Side-chain swaps in a minibinder against inorganic pyrophosphatase

The target is inorganic pyrophosphatase, with the sequence: MQANDIPTGKDAPDKVNVFVEIPQGGSIKYEVDEETGALFVDRFLYTAMNYPFNYGFVCGTKGEDDDPLDIMILSSQPVQAGVILPSQPIGLLEMKDEGGIDTKIIAVPSAKIDPVFGQIKDVKDLPQVVRDKIKHFFDHMKELEPGKWVKTGEWKGSKEAREVISTAMKSNKK

The starting binder is: SEELVEELVRMLGDPEAREIVRELAEKGQLNDRMLRFMIQFFAQNPDISELLLAIFRKMEEKAQQ

Folding the sequences together gives this model.
Amino acid sequence: MQANDIPTGKDAPDKVNVFVEIPQGGSIKYEVDEETGALFVDRFLYTAMNYPFNYGFVCGTKGEDDDPLDIMILSSQPVQAGVILPSQPIGLLEMKDEGGIDTKIIAVPSAKIDPVFGQIKDVKDLPQVVRDKIKHFFDHMKELEPGKWVKTGEWKGSKEAREVISTAMKSNKK
Amino acid sequence: SEELVEELVRMLGDPEAREIVRELAEKGQLNDRMLRFMIQFFAQNPDISELLLAIFRKMEEKAQQ
Repeated sequence: MQANDIPTGKDAPDKVNVFVEIPQGGSIKYEVDEETGALFVDRFLYTAMNYPFNYGFVCGTKGEDDDPLDIMILSSQPVQAGVILPSQPIGLLEMKDEGGIDTKIIAVPSAKIDPVFGQIKDVKDLPQVVRDKIKHFFDHMKELEPGKWVKTGEWKGSKEAREVISTAMKSNKK
Repeated sequence: SEELVEELVRMLGDPEAREIVRELAEKGQLNDRMLRFMIQFFAQNPDISELLLAIFRKMEEKAQQ
């Protein structure tokens, strides 16, 4: 189970391999340990909130902070932690936190895996109630943690998400 | 199947959503696998069931092209 060795995929950035760290509905923040490759509990959320959708990272990417790109995956069913979920980017949500710029990729599973959610091609097609739920989660999830905060910004479409992924793939050189 | 279509229709409160689902089913655009996924999603996520309506509209647009 070598999460760190999994490539983004041959059809990236249109289709990307996502390592799922946190299932939809979860309140435990799991994180892959770089040294061991094992999935560790990082912390329990301080709020009563749960992740509204599955959450993890885009395999084979490296942002400017040397961590893989974060990604939220809207799917018909919750996906357990520790698995690879082939996904299609549909956009991104800009945000800042106490550590600076922290953009989140938004995706759905590939249409072969989830033929219902695979119909969604861009975050602009998501109902306002869904977009509001995602923003509300990120805006408040760190609120009770000392010294931590998040402020969400604008939504960008699937083209921008693919560009961000492509850049992060290049930064993650051998 | 007609049984799964009617189950999904009964779960939907919005008359527009019901009509679109029936039309998609009549046109062969909803197979049983998709219907089961939709029914399961609605049962588990009633607060964002509007997302299914957005998906139905996308499927309807595609079917008319």

Every structure and outcome here is computed, so the verdicts rest on predictions and not on measured affinities.

The first trial makes the swap A54R in the binder's fourth helix, where alanine rests against target P127. The variant is far inferior by the score to the starting design, which remains the reference, meaning the best design so far. No reliable bound arrangement emerges, probably because arginine is too long for so close an approach.

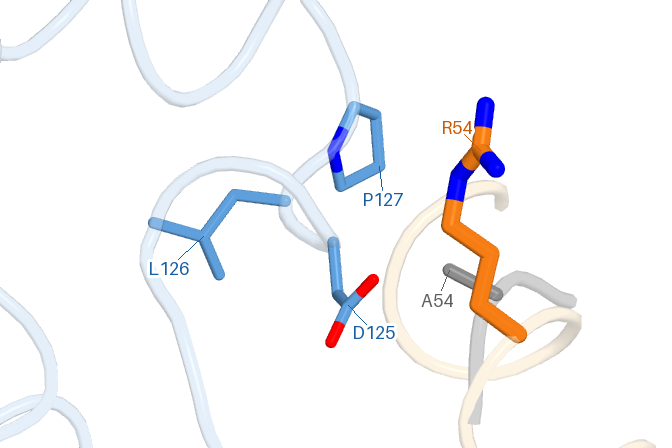
A54R near target D125, L126 and P127, with the old side chain gray, the new one orange and target residues blue. Each close-up shows one of several predicted models, with close polar atoms joined by dashes; the description keeps to bonds found in a majority of the models.

On the same helix, I55K replaces an isoleucine nestled against target V116, F117, Q119 and I120. It underperforms badly in silico, and the model cannot place the binder with confidence. Burying a charge against this largely nonpolar patch is likely to be costly.

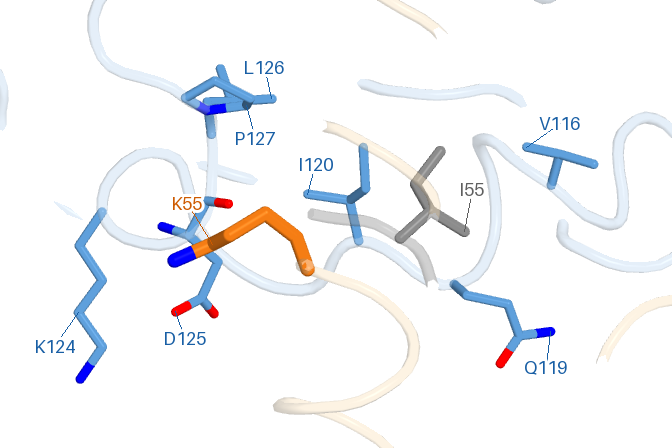
I55K with target V116, Q119, I120 and the stretch from K124 to P127.

Trial 3 pairs I48F, at a binder loop residue lying on target F53 and V130, with A54G, at the alanine beside target P127. By the model, this variant is much less likely to bind, and its placement is uncertain. The ring may crowd the loop site, or glycine may loosen the helix, but the two effects cannot be separated.

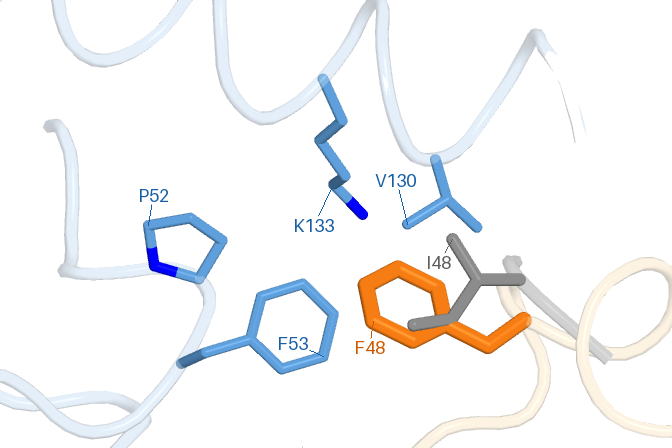
I48F with target P52, F53, V130 and K133.

I55Q returns to the isoleucine that meets target V116, F117, Q119 and I120. The result is again far inferior by the score, with no dependable complex. Since glutamine is neutral, the trouble at this position seems to extend beyond charge to polar side chains more generally.

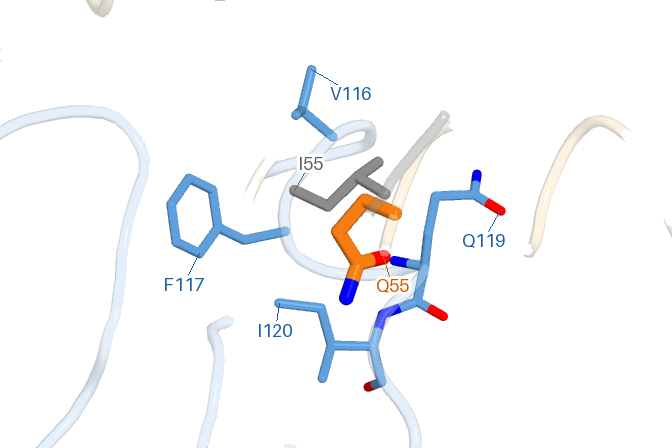
I55Q laid onto the earlier design's pose, with target V116, F117, Q119 and I120.

The binder's loop residue D47 forms a salt bridge with target K133, and trial 5 makes the swap D47N. The variant underperforms in silico and has no well-defined binding mode. Asparagine keeps roughly the shape of aspartate without its charge, which suggests that the charge pairing matters.

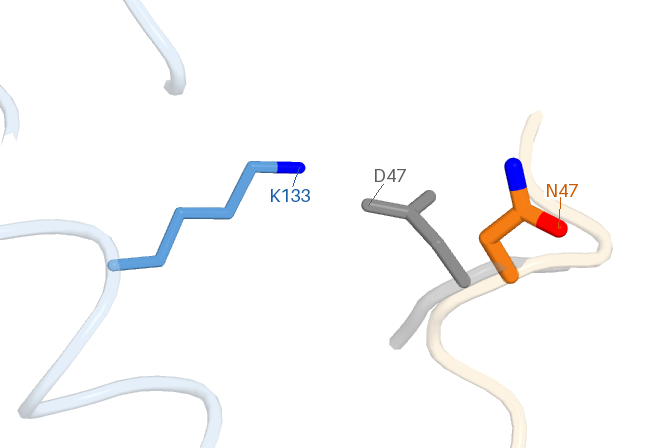
D47N with target K133.

Trial 6 combines R33Q and Q44R in the binder's third helix. R33 hydrogen-bonds to the backbone of target K112 and I113 and leans on P115, while Q44 only grazes target P78. The pair is superior by the score and becomes the reference. Q33 keeps just a faint touch on P115, R44 settles against P78, and binder Q40 loses its packing against target Q77. The backbone bonds appear dispensable and arginine's reach may help, though neither swap can be credited alone.

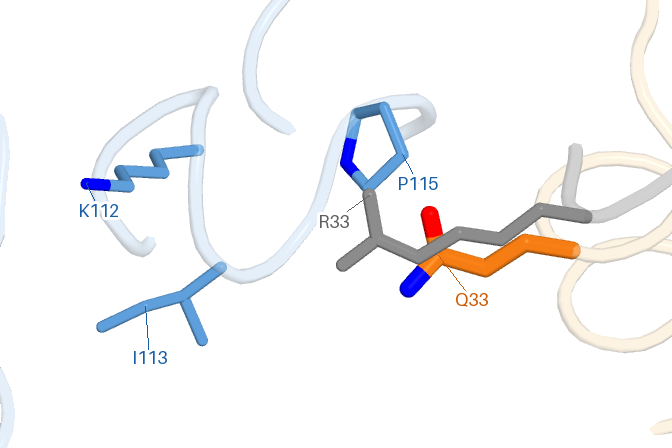
R33Q with target K112, I113 and P115.

Q29V alters a binder loop residue with no lasting target contact. The model rates the variant much less likely to bind and finds no convincing placement. The contacts do not explain this, although a β-branched residue might disturb the turn leading into the third helix.

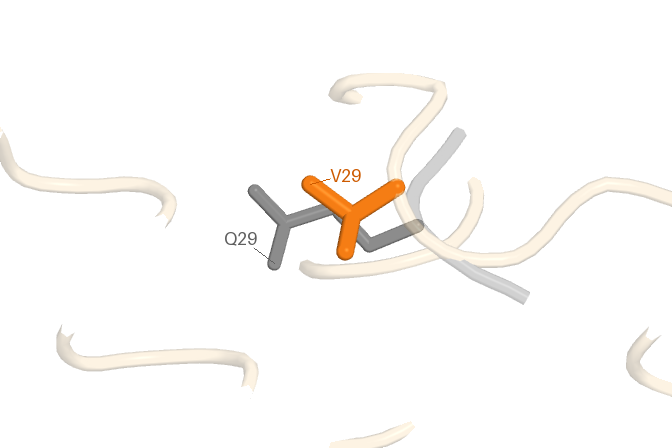
Q29V, with no target residue close enough to draw.

In the third helix, F37L exchanges a ring that sits on target S76, P115 and V116. It outperforms the reference in silico and is carried forward. Leucine retains those neighbours and adds target Q77, so a smaller, more flexible nonpolar side chain may fit this surface more closely.

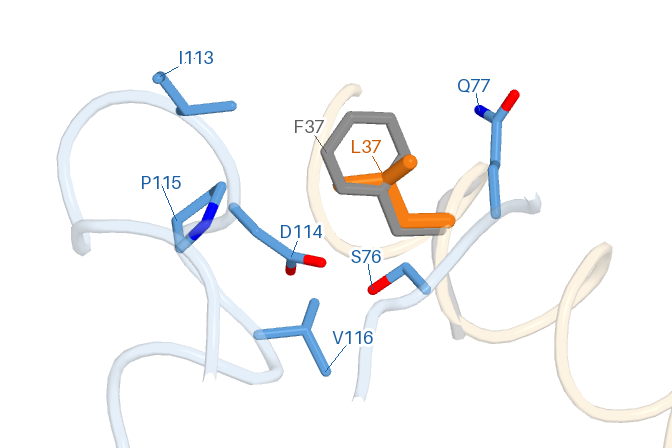
F37L with target S76, Q77 and I113 through V116.

Next comes K58I in the fourth helix, where lysine lies against target D125 and forms a salt bridge with it. The variant is more likely to bind, by the model, and takes over as the reference. Isoleucine still meets D125 and also reaches target Q119 and I120. Extending the nonpolar packing beside binder I55 seems to be worth more than this charge pair.

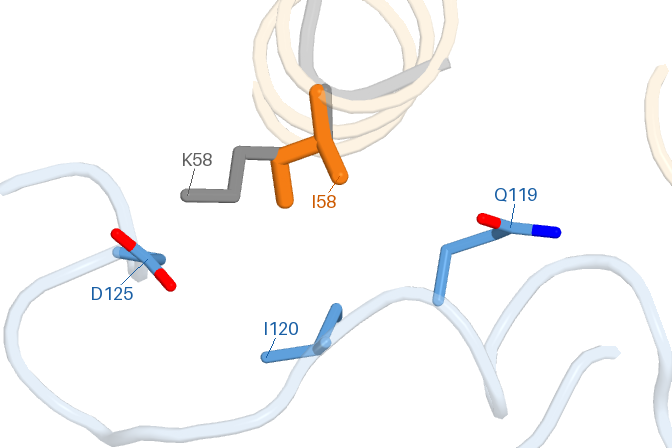
K58I with target Q119, I120 and D125.

Trial 10 makes L37F and R44K, at binder residues that contact target S76, Q77, P115 and V116, and target P78, respectively. The combination is inferior by the score. F37 misses Q77, K44 holds no stable contact, and binder Q40 loses its hydrogen bond to Q77. This agrees with the earlier preference for leucine, but lysine's share of the loss is unknown.

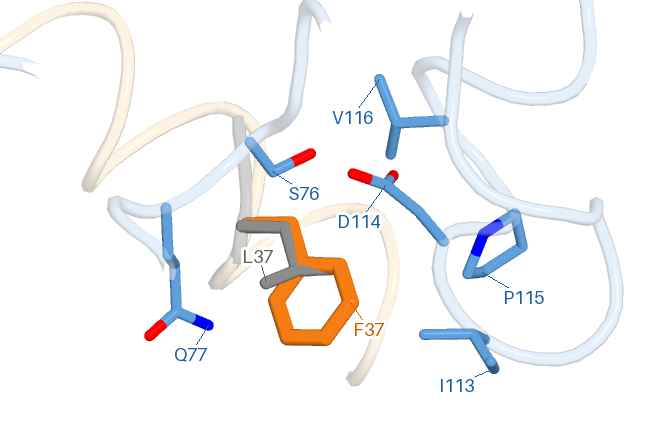
L37F with target S76, Q77 and I113 through V116.

G13E changes a binder loop glycine that has no regular contact with the target. The score is essentially unchanged, and the reference stands. Glutamate finds no partner either, as might be expected away from the interface.

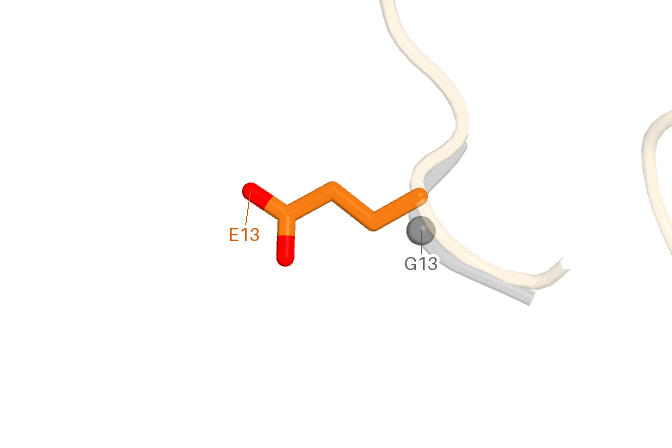
G13E, with no target residue within drawing range.

R44H acts alone on the binder arginine that rests on target P78. This variant is less likely to bind, by the model. Histidine makes no persistent contact, and binder L37 loses touch with target Q77. Glutamine, lysine and histidine have all engaged P78 poorly or not at all, which suggests that arginine's length and broad, flat tip together suit this spot.

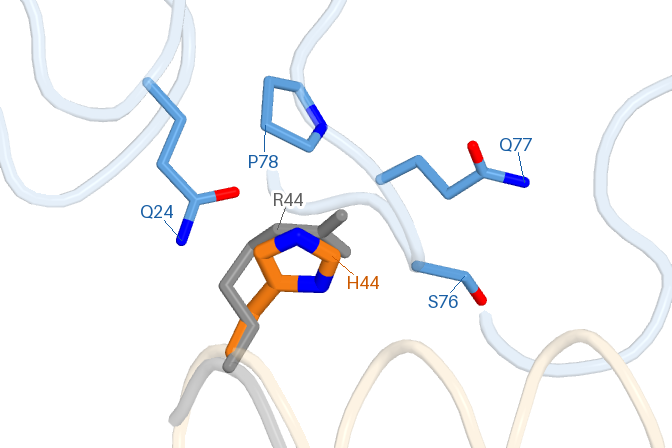
R44H with target Q24, S76, Q77 and P78.

Trial 13 brings L52I and I58V to the fourth helix, where L52 brushes target V116 and I58 meets target Q119, I120 and D125. Together they underperform in silico. I52 has no consistent contact, while V58 keeps Q119 and D125 but falls short of I120. That lost packing is a plausible cause, though either swap could be responsible.

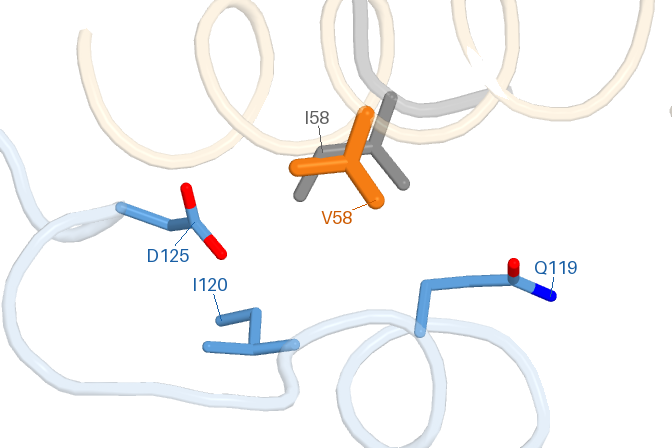
I58V with target Q119, I120 and D125.

E50T shortens a fourth-helix side chain that lies across target P127 and V129. The variant is about level with the reference by the score and is not kept. Threonine only skims those residues, so their packing with glutamate probably contributes little.

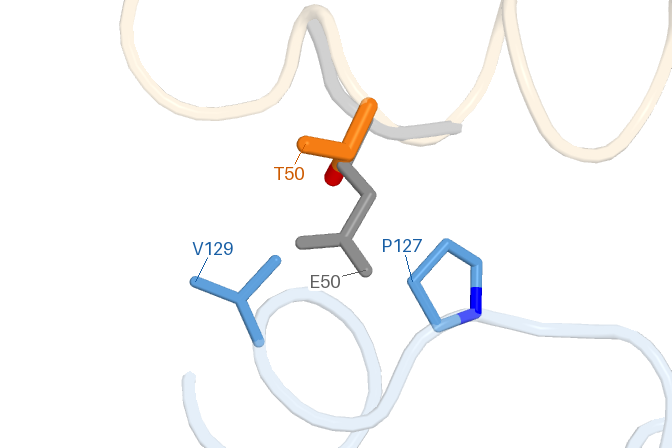
E50T with target P127 and V129.

With A54S, the binder alanine against target P127 gains a hydroxyl. By the model, binding is about as likely as before, and alanine stays. Serine lightly touches target D125 and P127. Set beside the arginine result, this suggests that small size matters more here than being nonpolar.

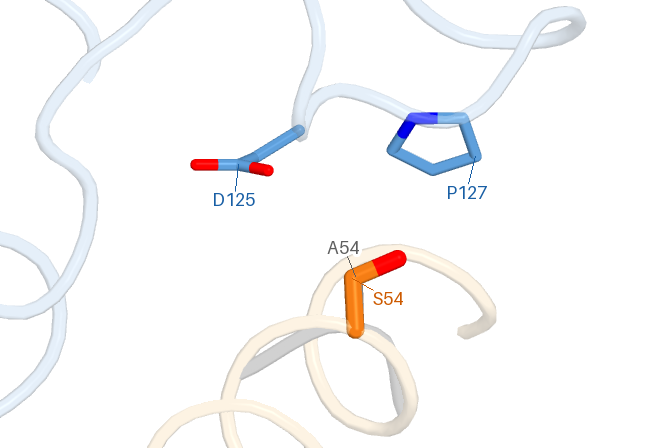
A54S with target D125 and P127.

I55V trims the binder isoleucine that contacts target V116, F117, Q119 and I120. It performs on a par with the reference in silico and is not adopted. Valine keeps the same partners, though nearby packing shifts: binder L51 trades target P127 for F53, binder L52 gains target F117, and binder L37 loses target S76. Unlike lysine and glutamine, valine preserves the nonpolar character that this site seems to need.

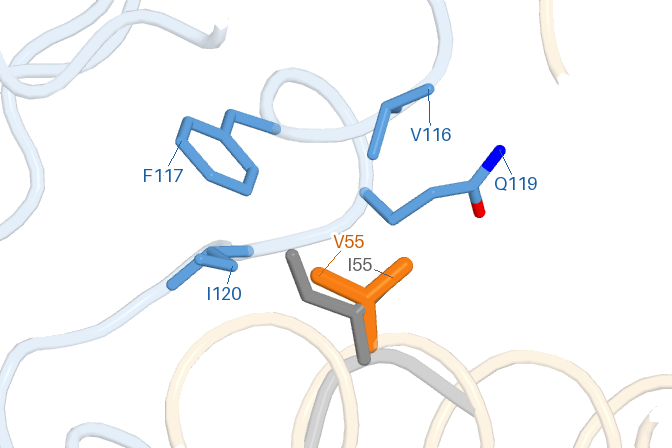
I55V with target V116, F117, Q119 and I120.

F56L, also in the fourth helix, replaces a residue that does not steadily engage the target. The variant is superior by the score and becomes the reference. Leucine stays clear of the target too, so the contacts offer no explanation. A change in packing among the binder's own helices is one possibility.

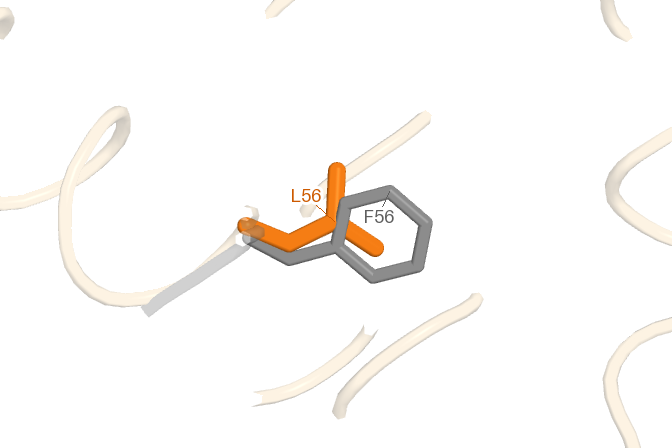
F56L, with no target residue near enough to show.

Trial 18 joins M34Q, in the third helix, with I48L, in the following loop. M34 lies on target P115 and V116, and I48 at this stage contacts target F53, V129 and V130. The pair outperforms the reference in silico, and both swaps are kept. Q34 preserves methionine's packing and adds a hydrogen bond to the P115 backbone, while L48 retains only F53. Elsewhere, binder I58 picks up target I120 again and binder L51 leaves target P127. The new hydrogen bond may account for the gain, but neither swap is tested alone.

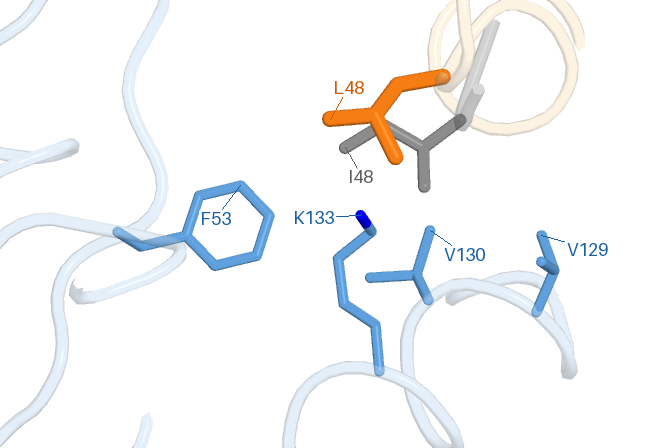
I48L with target F53, V129, V130 and K133.

E7Q removes a charge from the binder's first helix, at a residue with no sustained target contact. The score hardly moves, and the swap is not retained. Glutamine likewise stays off the target, so this charge seems unimportant to the interface.

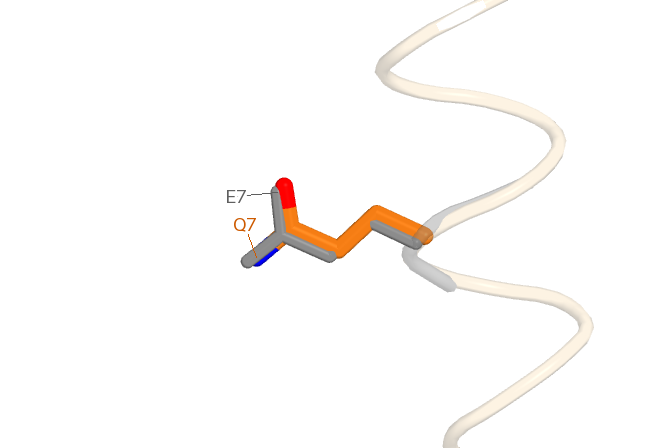
E7Q, with no target residue close enough to appear.

The best design overall is therefore that of trial 18, carrying R33Q, M34Q, F37L, Q44R, I48L, F56L and K58I. It is far superior to the start by the score, and its interface is predicted with confidence. Its sequence is: SEELVEELVRMLGDPEAREIVRELAEKGQLNDQQLRLMIQFFARNPDLSELLLAILRIMEEKAQQ

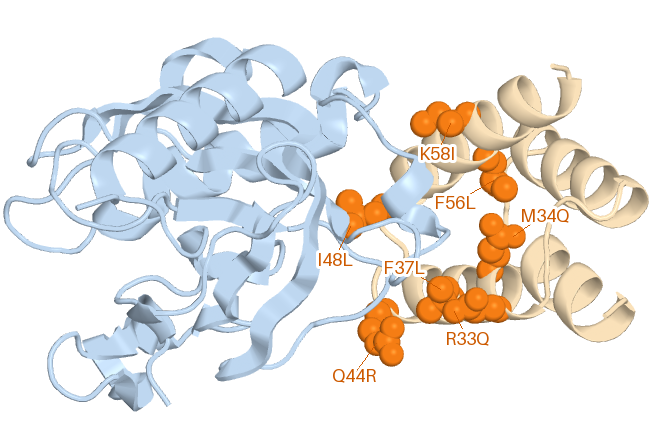
The final complex, with the target pale blue, the binder pale orange and side chains that differ from the start as orange spheres.

The predictions favor a binder whose third and fourth helices cover the target's nonpolar stretch around P115, V116, F117 and I120. Binder position 55 needs a hydrophobic side chain such as isoleucine or valine, leucine is preferred to phenylalanine at 37, and isoleucine is preferred to lysine at 58. Binder M38, F41 and L51 add nonpolar packing, and L48 meets target F53, although the first three are never varied. Position 54, facing target P127, is best kept small, as alanine or serine.

Around this core, the predictions favor aspartate at binder position 47 to pair with target K133, and arginine at 44 to reach target P78. Glutamine at 34 can both pack and bond to the target's P115 backbone, though its support comes only from a double swap. Further modelled hydrogen bonds link binder Q40, N45 and K62 to target Q77, Q24 and Q119, respectively. The changes to avoid are polar or charged residues at 55, a long side chain at 54, loss of the charge at 47, and I48F together with A54G. Binder residues off the interface also deserve care: positions 7 and 13 tolerate the swaps tried, but the predictions favor leucine at 56 and strongly disfavor valine at 29.